# Reading a minibinder's interface with a MOSC domain protein

The starting design is a helical minibinder of 93 residues, set against a MOSC domain-containing protein from the Terrabacteria group. Every structure and every effect on binding here is computed, not measured.

Target sequence: MNGKLEHIHIAPSAGSPMQSLPSVEAVAGVGLTGDRYARREGFWKEDGEESRDVTLIEAEEIERLAAEAGIELGPGDSRRNLTTRGIRLNELVGKEFWIGSVLARATEVCEPCTHLVALTGKPVIKPLTHRGGLRADLLSSGRINLGDAVRVKA

Starting binder: QKYNEEFFNLFDEFTPIELVDYLLSVSRSFNKDVYKEFKEIVDKTSPEKIAKLDLNKIKEKAKEKVKNFDDDPEKSMPKDYIDLIKLTKEELQ

Predicted complex (target, then binder):
Amino acid sequence: MNGKLEHIHIAPSAGSPMQSLPSVEAVAGVGLTGDRYARREGFWKEDGEESRDVTLIEAEEIERLAAEAGIELGPGDSRRNLTTRGIRLNELVGKEFWIGSVLARATEVCEPCTHLVALTGKPVIKPLTHRGGLRADLLSSGRINLGDAVRVKA
Amino acid sequence: QKYNEEFFNLFDEFTPIELVDYLLSVSRSFNKDVYKEFKEIVDKTSPEKIAKLDLNKIKEKAKEKVKNFDDDPEKSMPKDYIDLIKLTKEELQ
């Protein structure tokens, strides 16, 4: 199953607007260059070893939110770094997968939190529970580009 | 205090069963030890007992712990969720 990378977003700090990018440098064990998680500004900073490298969401789940709950989120409003299409991200939990040439390991579902509600002004927690995307660690470094394949490692 | 309002809206959006399910899943992102301990208790607790949780009691205890937010919400939010999970765990035991 091959997914495709449709959007790349970063934010330099918590609460700052997400910036859309056509490509970004991924750094193993760190995250995406310029992103708040790569700067260790995320909520796991004081707790140590928990995954902080990158977050992903399916474009299909954003679309479903609009169709089924009437909640419109624009590109980047999800606050996830990578928006994919054509791959079920929840099925990747515990597996290694490719983002273009970059190897990643999916660690857990990225549940919506109250911070996301505050930033969007929309009641997204219940409709995105168990559908909010994926947290992953980066196992290799490289450049990630729009249109890159997103696929499970064979 | 917009963040605080959104945090306490969790108690209005979910049934007790839904809230425990959500908290268990989200706890994995905040602290793996908290997650493991909470999962053990939830797995041993009947759905009927979970359904009878007094969410108002838990909400009031949580309000006492989340009185002053002057830090970055993204940094303080994991603590608030961990505190809520611990309070919920106490009510199930």

The binder's first helix lies along the target's Thr114, Val117 and Ile125. Its second runs from the target's Lys126 and His130 past Glu111 to Trp44, and its sixth meets the target's Phe43, Cys113, Thr114 and His115.

Each mutant is built on and compared with the reference, the best design up to that point.

## Y3F, Y22W and F30Y

Q: With these substitutions, is binding tightened or loosened?

A: Greatly loosened, by the look of the prediction. The binder's Phe3 touches the target's Ala118 in place of Thr114. Its Trp22 keeps the hydrogen bond to the target's Pro112 backbone but loses Thr129, while its Tyr30 loses the target's Phe43 and Cys113. Thinner packing may explain the drop, though no single substitution can be blamed.

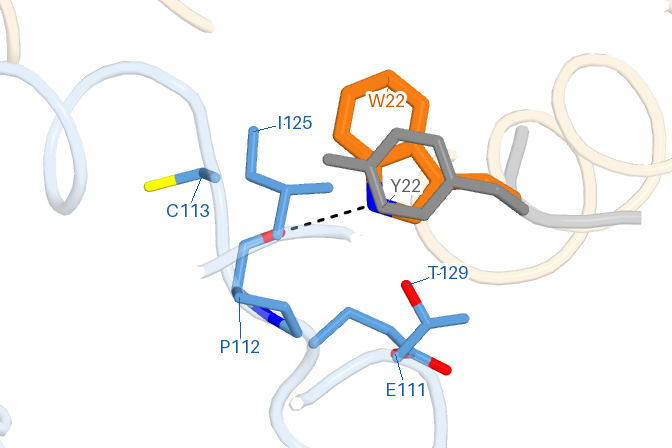
Y22W beside the target's Pro112, Ile125 and Thr129, with the old side chain gray, the new one orange and target residues blue. Only one of the repeated predictions is pictured each time, with dashes for its possible hydrogen bonds; the text follows the consensus of the predictions, so the two can differ.

## S29L, P73H and K75D

Q: How does this trio look for binding?

A: Poor; predicted binding deteriorates. The binder's Leu29 packs against the target's Glu108 and Arg135 but cannot hydrogen-bond to them as serine does. His73 only grazes the target. The binder's Asp75 gains a salt bridge to the target's Arg52, but the pose shifts and other packing is lost.

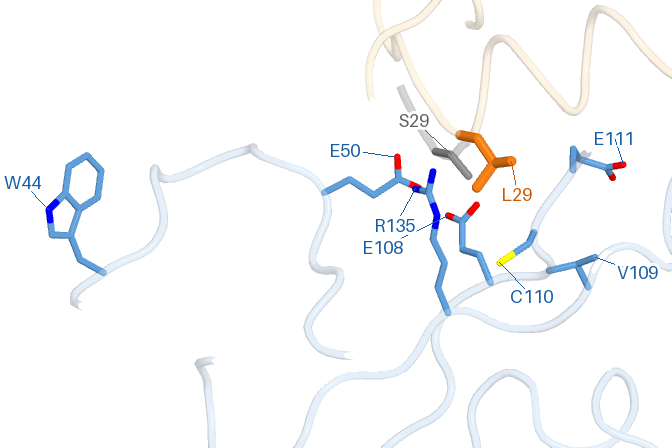
S29L near the target's Trp44, Glu108, Glu111 and Arg135.

## F14Y

Q: Would you keep the F14Y mutant or drop it?

A: Drop it; modelled binding suffers. The binder's Phe14, in the loop after the first helix, rests on the target's Ile125 and Lys126. Tyrosine gains a hydrogen bond to the target's Thr129 but leaves Ile125, suggesting that nonpolar packing is worth more here.

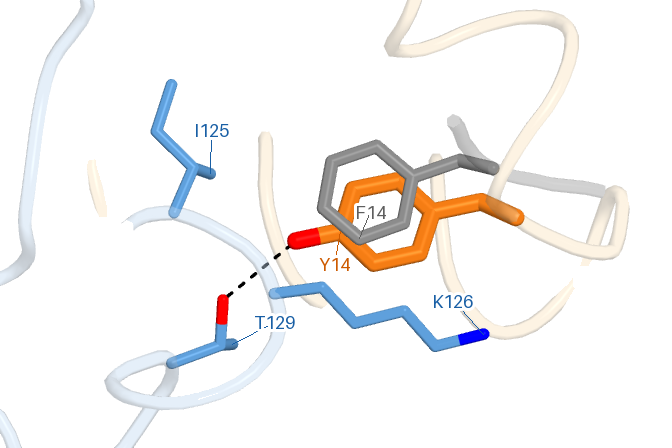
F14Y with the target's Ile125, Lys126 and Thr129.

## F7L

Q: Can the F7L mutant out-bind the reference?

A: Yes, it is predicted to. Leucine, like phenylalanine, packs on the target's Thr114, and the binder's neighboring Glu6 now reaches that threonine too. Perhaps the smaller side chain lets the first helix settle better. F7L is carried forward.

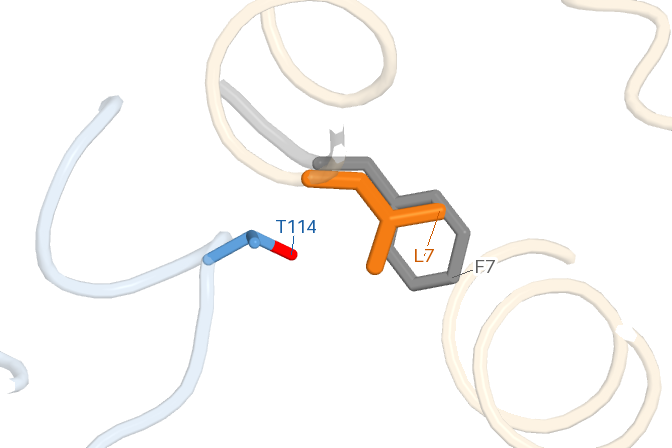
F7L against the target's Thr114.

## K2L, S25R and K32A

Q: How does this mutant stack up against the reference on binding?

A: Behind it, in the model. The binder's Leu2 finds new packing around the target's Val117 and Pro123, and its Arg25 swaps serine's hydrogen bond to the target's Glu111 for a salt bridge. Ala32 makes scant contact. Meanwhile the binder's Tyr22 and Val26 lose packing, so the long arginine may disturb the second helix's fit, although it is not tested alone.

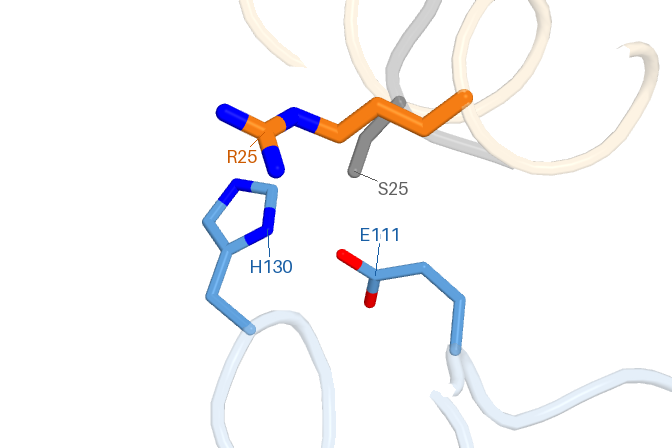
S25R beside the target's Glu111 and His130.

## F14V

Q: Is F14V likely to make the binder stickier toward the target?

A: No, the prediction is less sticky. Valine makes no lasting contact, and the binder adopts a different pose. It is probably too short to reach the target's Ile125 and Lys126. Together with F14Y, this suggests the site wants both reach and a nonpolar tip.

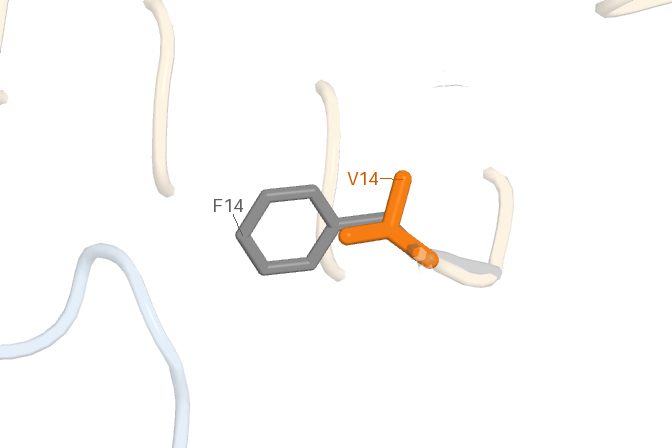
F14V, with the old binder laid onto the new pose and no target residue close enough to draw.

## Y81S

Q: Does Y81S tighten or loosen binding?

A: It loosens predicted binding sharply. The binder's Tyr81, on the sixth helix, packs on the target's Cys113 and Thr114 and hydrogen-bonds to the Thr114 backbone. Serine hardly reaches that far. The binder's Glu6, Leu10 and Phe30 also lose contacts, so the tyrosine seems to brace much of the interface.

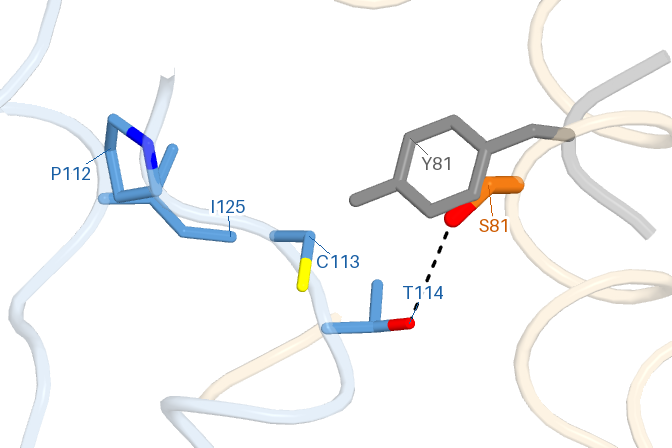
Y81S next to the target's Pro112, Cys113, Thr114 and Ile125.

## E6L, P47K and V66T

Q: What is the outlook for binding with these three?

A: Promising: computed binding improves. The binder's Leu6 keeps glutamate's contacts with the target's Thr114 and Val117 and adds Ala118. Leucine suits this largely nonpolar helix face, where a charge would be costly to bury. It is the likeliest contributor, since the binder's Lys47 and Thr66 make no steady contact, but it is not isolated. All three join the reference.

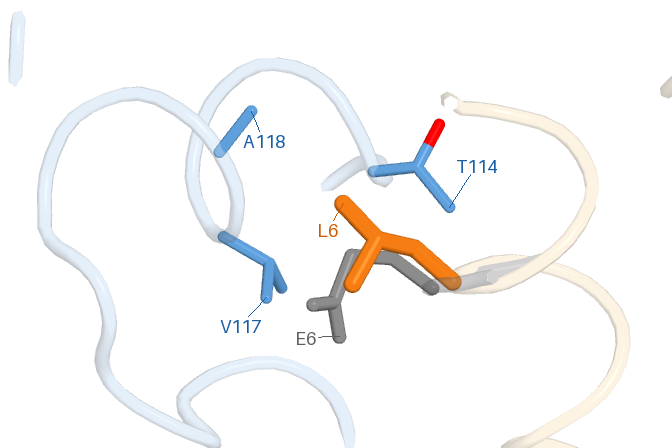
E6L against the target's Thr114, Val117 and Ala118.

## F14Y, F30H and M77W

Q: Would you keep this mutant or drop it?

A: Drop it; predicted binding suffers badly. The binder's Tyr14 again trades the target's Ile125 for Thr129, and its His30 gains a hydrogen bond to the target's Arg135. Its bulky Trp77 loses methionine's contacts with the target's Thr114 and His115, while its Tyr3 lets go of His115 and Ala118. The new hydrogen bonds apparently cannot repay those losses.

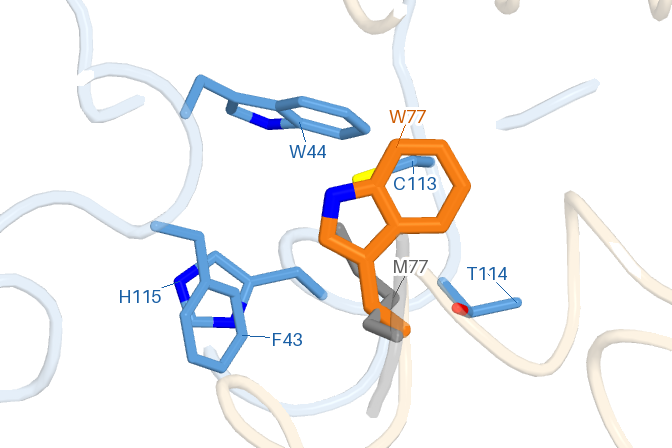
M77W among the target's Phe43, Trp44, Cys113, Thr114 and His115.

## L10Q, F30L and I58V

Q: Can this mutant out-bind the reference?

A: No, it falls far short in the model. The binder's Gln10 still touches the target's Ile125 and adds Val117, but brings a polar amide to nonpolar neighbors. Its Leu30 loses the target's Trp44, and its Tyr81 stops packing on Thr114. Position 58 has no steady target contact either way. Any of the substitutions could contribute.

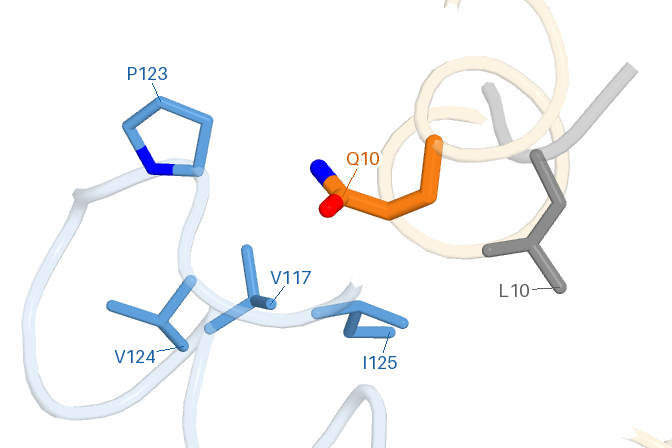
L10Q near the target's Val117, Pro123 and Ile125.

## E74M

Q: Where does E74M stand against the reference on binding?

A: Roughly level, as predicted. Methionine, on the binder's sixth helix, keeps glutamate's packing on the target's Phe43 and loses Ala14. Neither that contact nor the negative charge seems to matter much.

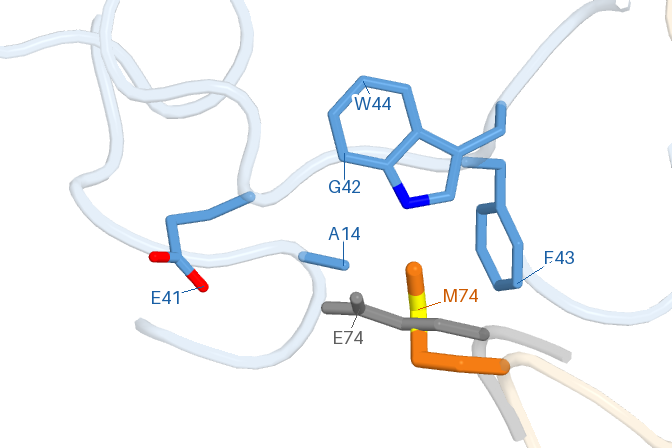
E74M near the target's Ala14 and Phe43.

## E74P, D80Q and D83T

Q: Are these substitutions likely to make the binder stickier?

A: Yes, the model expects it to be stickier. The binder's Pro74 packs on the target's Phe43, while its Gln80 and Thr83 have no steady partners. Elsewhere, the binder's Arg28 and Phe30 gain backbone hydrogen bonds with the target's Lys45 and Glu46. Proline might steady the start of the sixth helix, or shedding acidic residues might help near the target's acidic loop, but the contacts do not settle this. All three are carried forward.

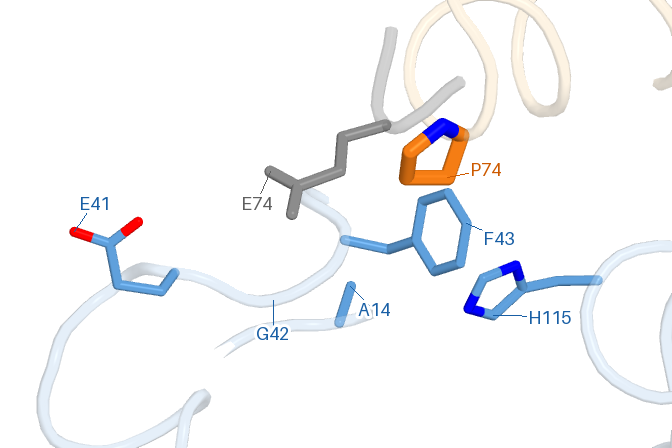
E74P near the target's Ala14, Phe43 and His115.

## M77F

Q: With M77F, does binding tighten or loosen?

A: It loosens, going by the model. Phenylalanine gains the target's Trp44 but loses His115, and the backbone hydrogen bonds to the target's Lys45 and Glu46 disappear. Tryptophan here also loses His115, so flexible methionine probably fits this spot better than a rigid ring.

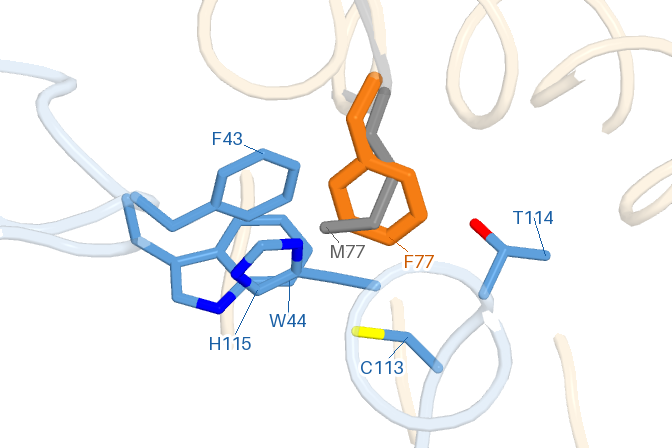
M77F among the target's Phe43, Trp44, Cys113, Thr114 and His115.

## L10K, F14L and F30A

Q: How do these substitutions look for binding?

A: Very poor in the prediction, which cannot place the binder with confidence, so its new contacts are unknown. In the reference, the binder's Leu10 and Phe14 cover the target's Ile125, and its Phe30 packs on the target's Cys113. Adding a charge and removing both rings plausibly undermines both patches.

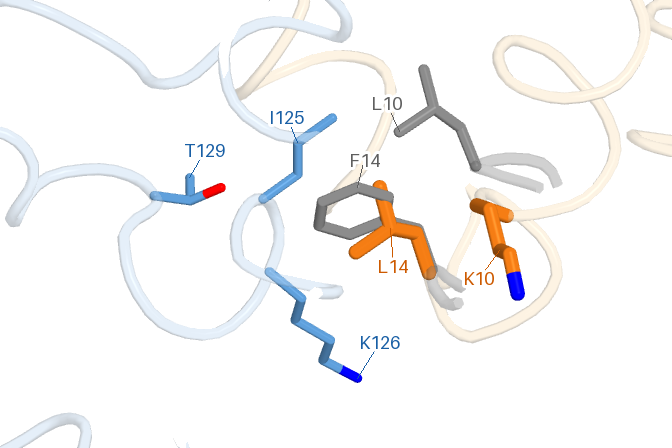
L10K and F14L, with the mutant laid onto the earlier design's pose, by the target's Ile125, Lys126 and Thr129.

## E18L, D21Q and K75L

Q: Is this a mutant to keep or to drop?

A: Drop it; computed binding is far weaker, and no reliable pose emerges. In the reference, the binder's Glu18 forms a salt bridge with the target's Lys126, its Asp21 hydrogen-bonds to the target's His130, and its Lys75 has no steady partner. Losing both acids may unmoor this end of the second helix, but the blame cannot be divided.

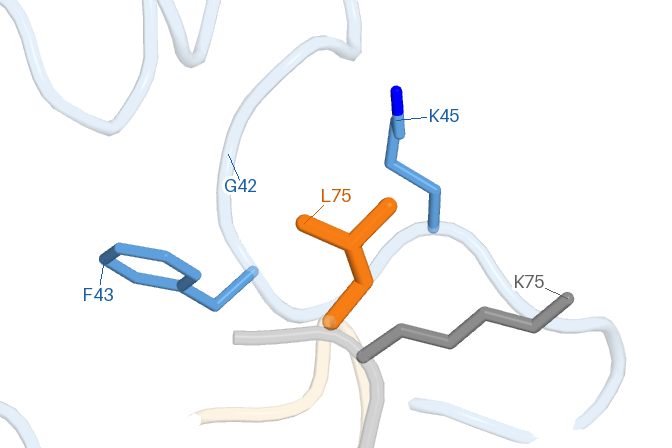
K75L near the target's Gly42, Phe43 and Lys45.

## K2R, S25A and R28K

Q: Can this combination out-bind the reference?

A: No, the prediction is about a tie. The binder's Arg2 makes no lasting contact, and its Ala25 packs on the target's Glu111 without serine's hydrogen bond. Its Lys28 lacks arginine's salt bridges to the target's Glu50 and Glu108. These polar links seem dispensable, perhaps because water competes for them.

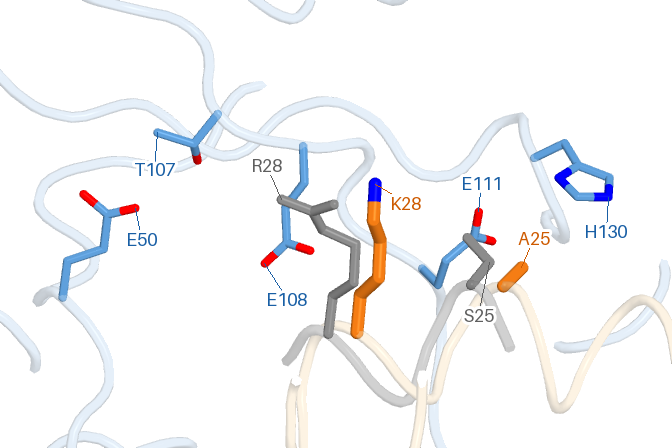
R28K and S25A near the target's Glu50, Glu108 and Glu111.

## K2R

Q: How does K2R alone compare with the reference on binding?

A: About level in the model. Arginine keeps lysine's charge at the binder's N-terminal end and only brushes the target's Ala118, apparently too little to matter.

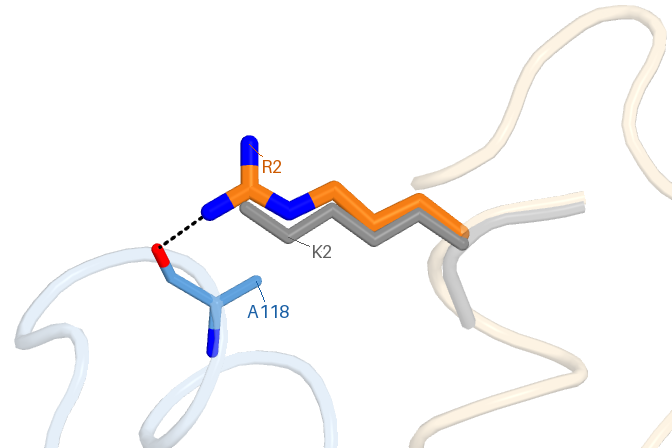
K2R near the target's Ala118.

## E18Q

Q: Is E18Q likely to make the binder stickier?

A: No, predicted binding is essentially unchanged. Glutamine gives up the salt bridge and scarcely touches the target's Lys126. Losing that bridge alone is therefore unlikely to explain the collapse with E18L, D21Q and K75L.

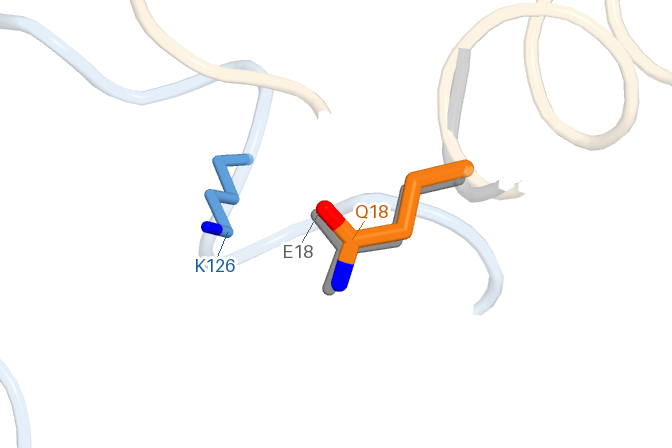
E18Q beside the target's Lys126.

## The best design

The best design carries E6L, F7L, P47K, V66T, E74P, D80Q and D83T. It is predicted to bind far better than the start, with a confidently modelled interface.

Final binder: QKYNELLFNLFDEFTPIELVDYLLSVSRSFNKDVYKEFKEIVDKTSKEKIAKLDLNKIKEKAKEKTKNFDDDPPKSMPKQYITLIKLTKEELQ

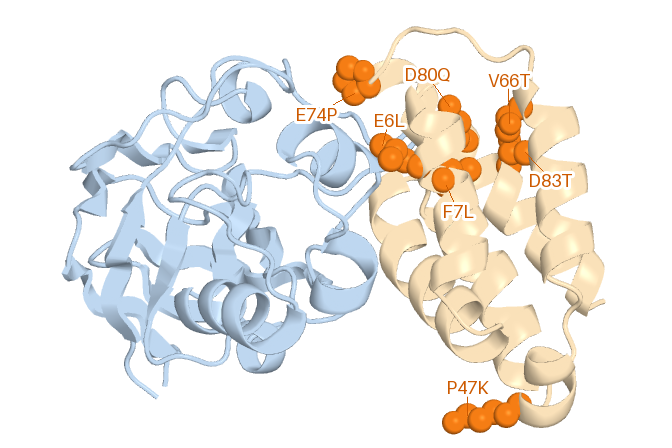
The final complex, with the target pale blue, the binder pale orange and the side chains that differ from the start as orange spheres.

## What this target wants

The predictions favor close nonpolar packing along the target's stretch from Cys113 to Ala118 and over Ile125. On the binder, the clearest evidence supports Tyr81 for its ring and hydrogen bond, Phe14 for its nonpolar reach, flexible Met77 and the compact Leu7.

Evidence from combined substitutions is less direct. It favors leucine at binder positions 6 and 10, keeping Tyr3, Tyr22 and Phe30, and keeping the polar Asp21 and Ser29 opposite the target's His130 and Arg135. A small residue seems to suit binder position 25, and Pro74 is favored in company with Gln80 and Thr83.

The modelled salt bridges from the binder's Glu18 and Arg28 look optional. The predictions argue against shrinking binder positions 14 or 81, putting a ring at 77, or giving up established packing to gain a hydrogen bond or charge pair.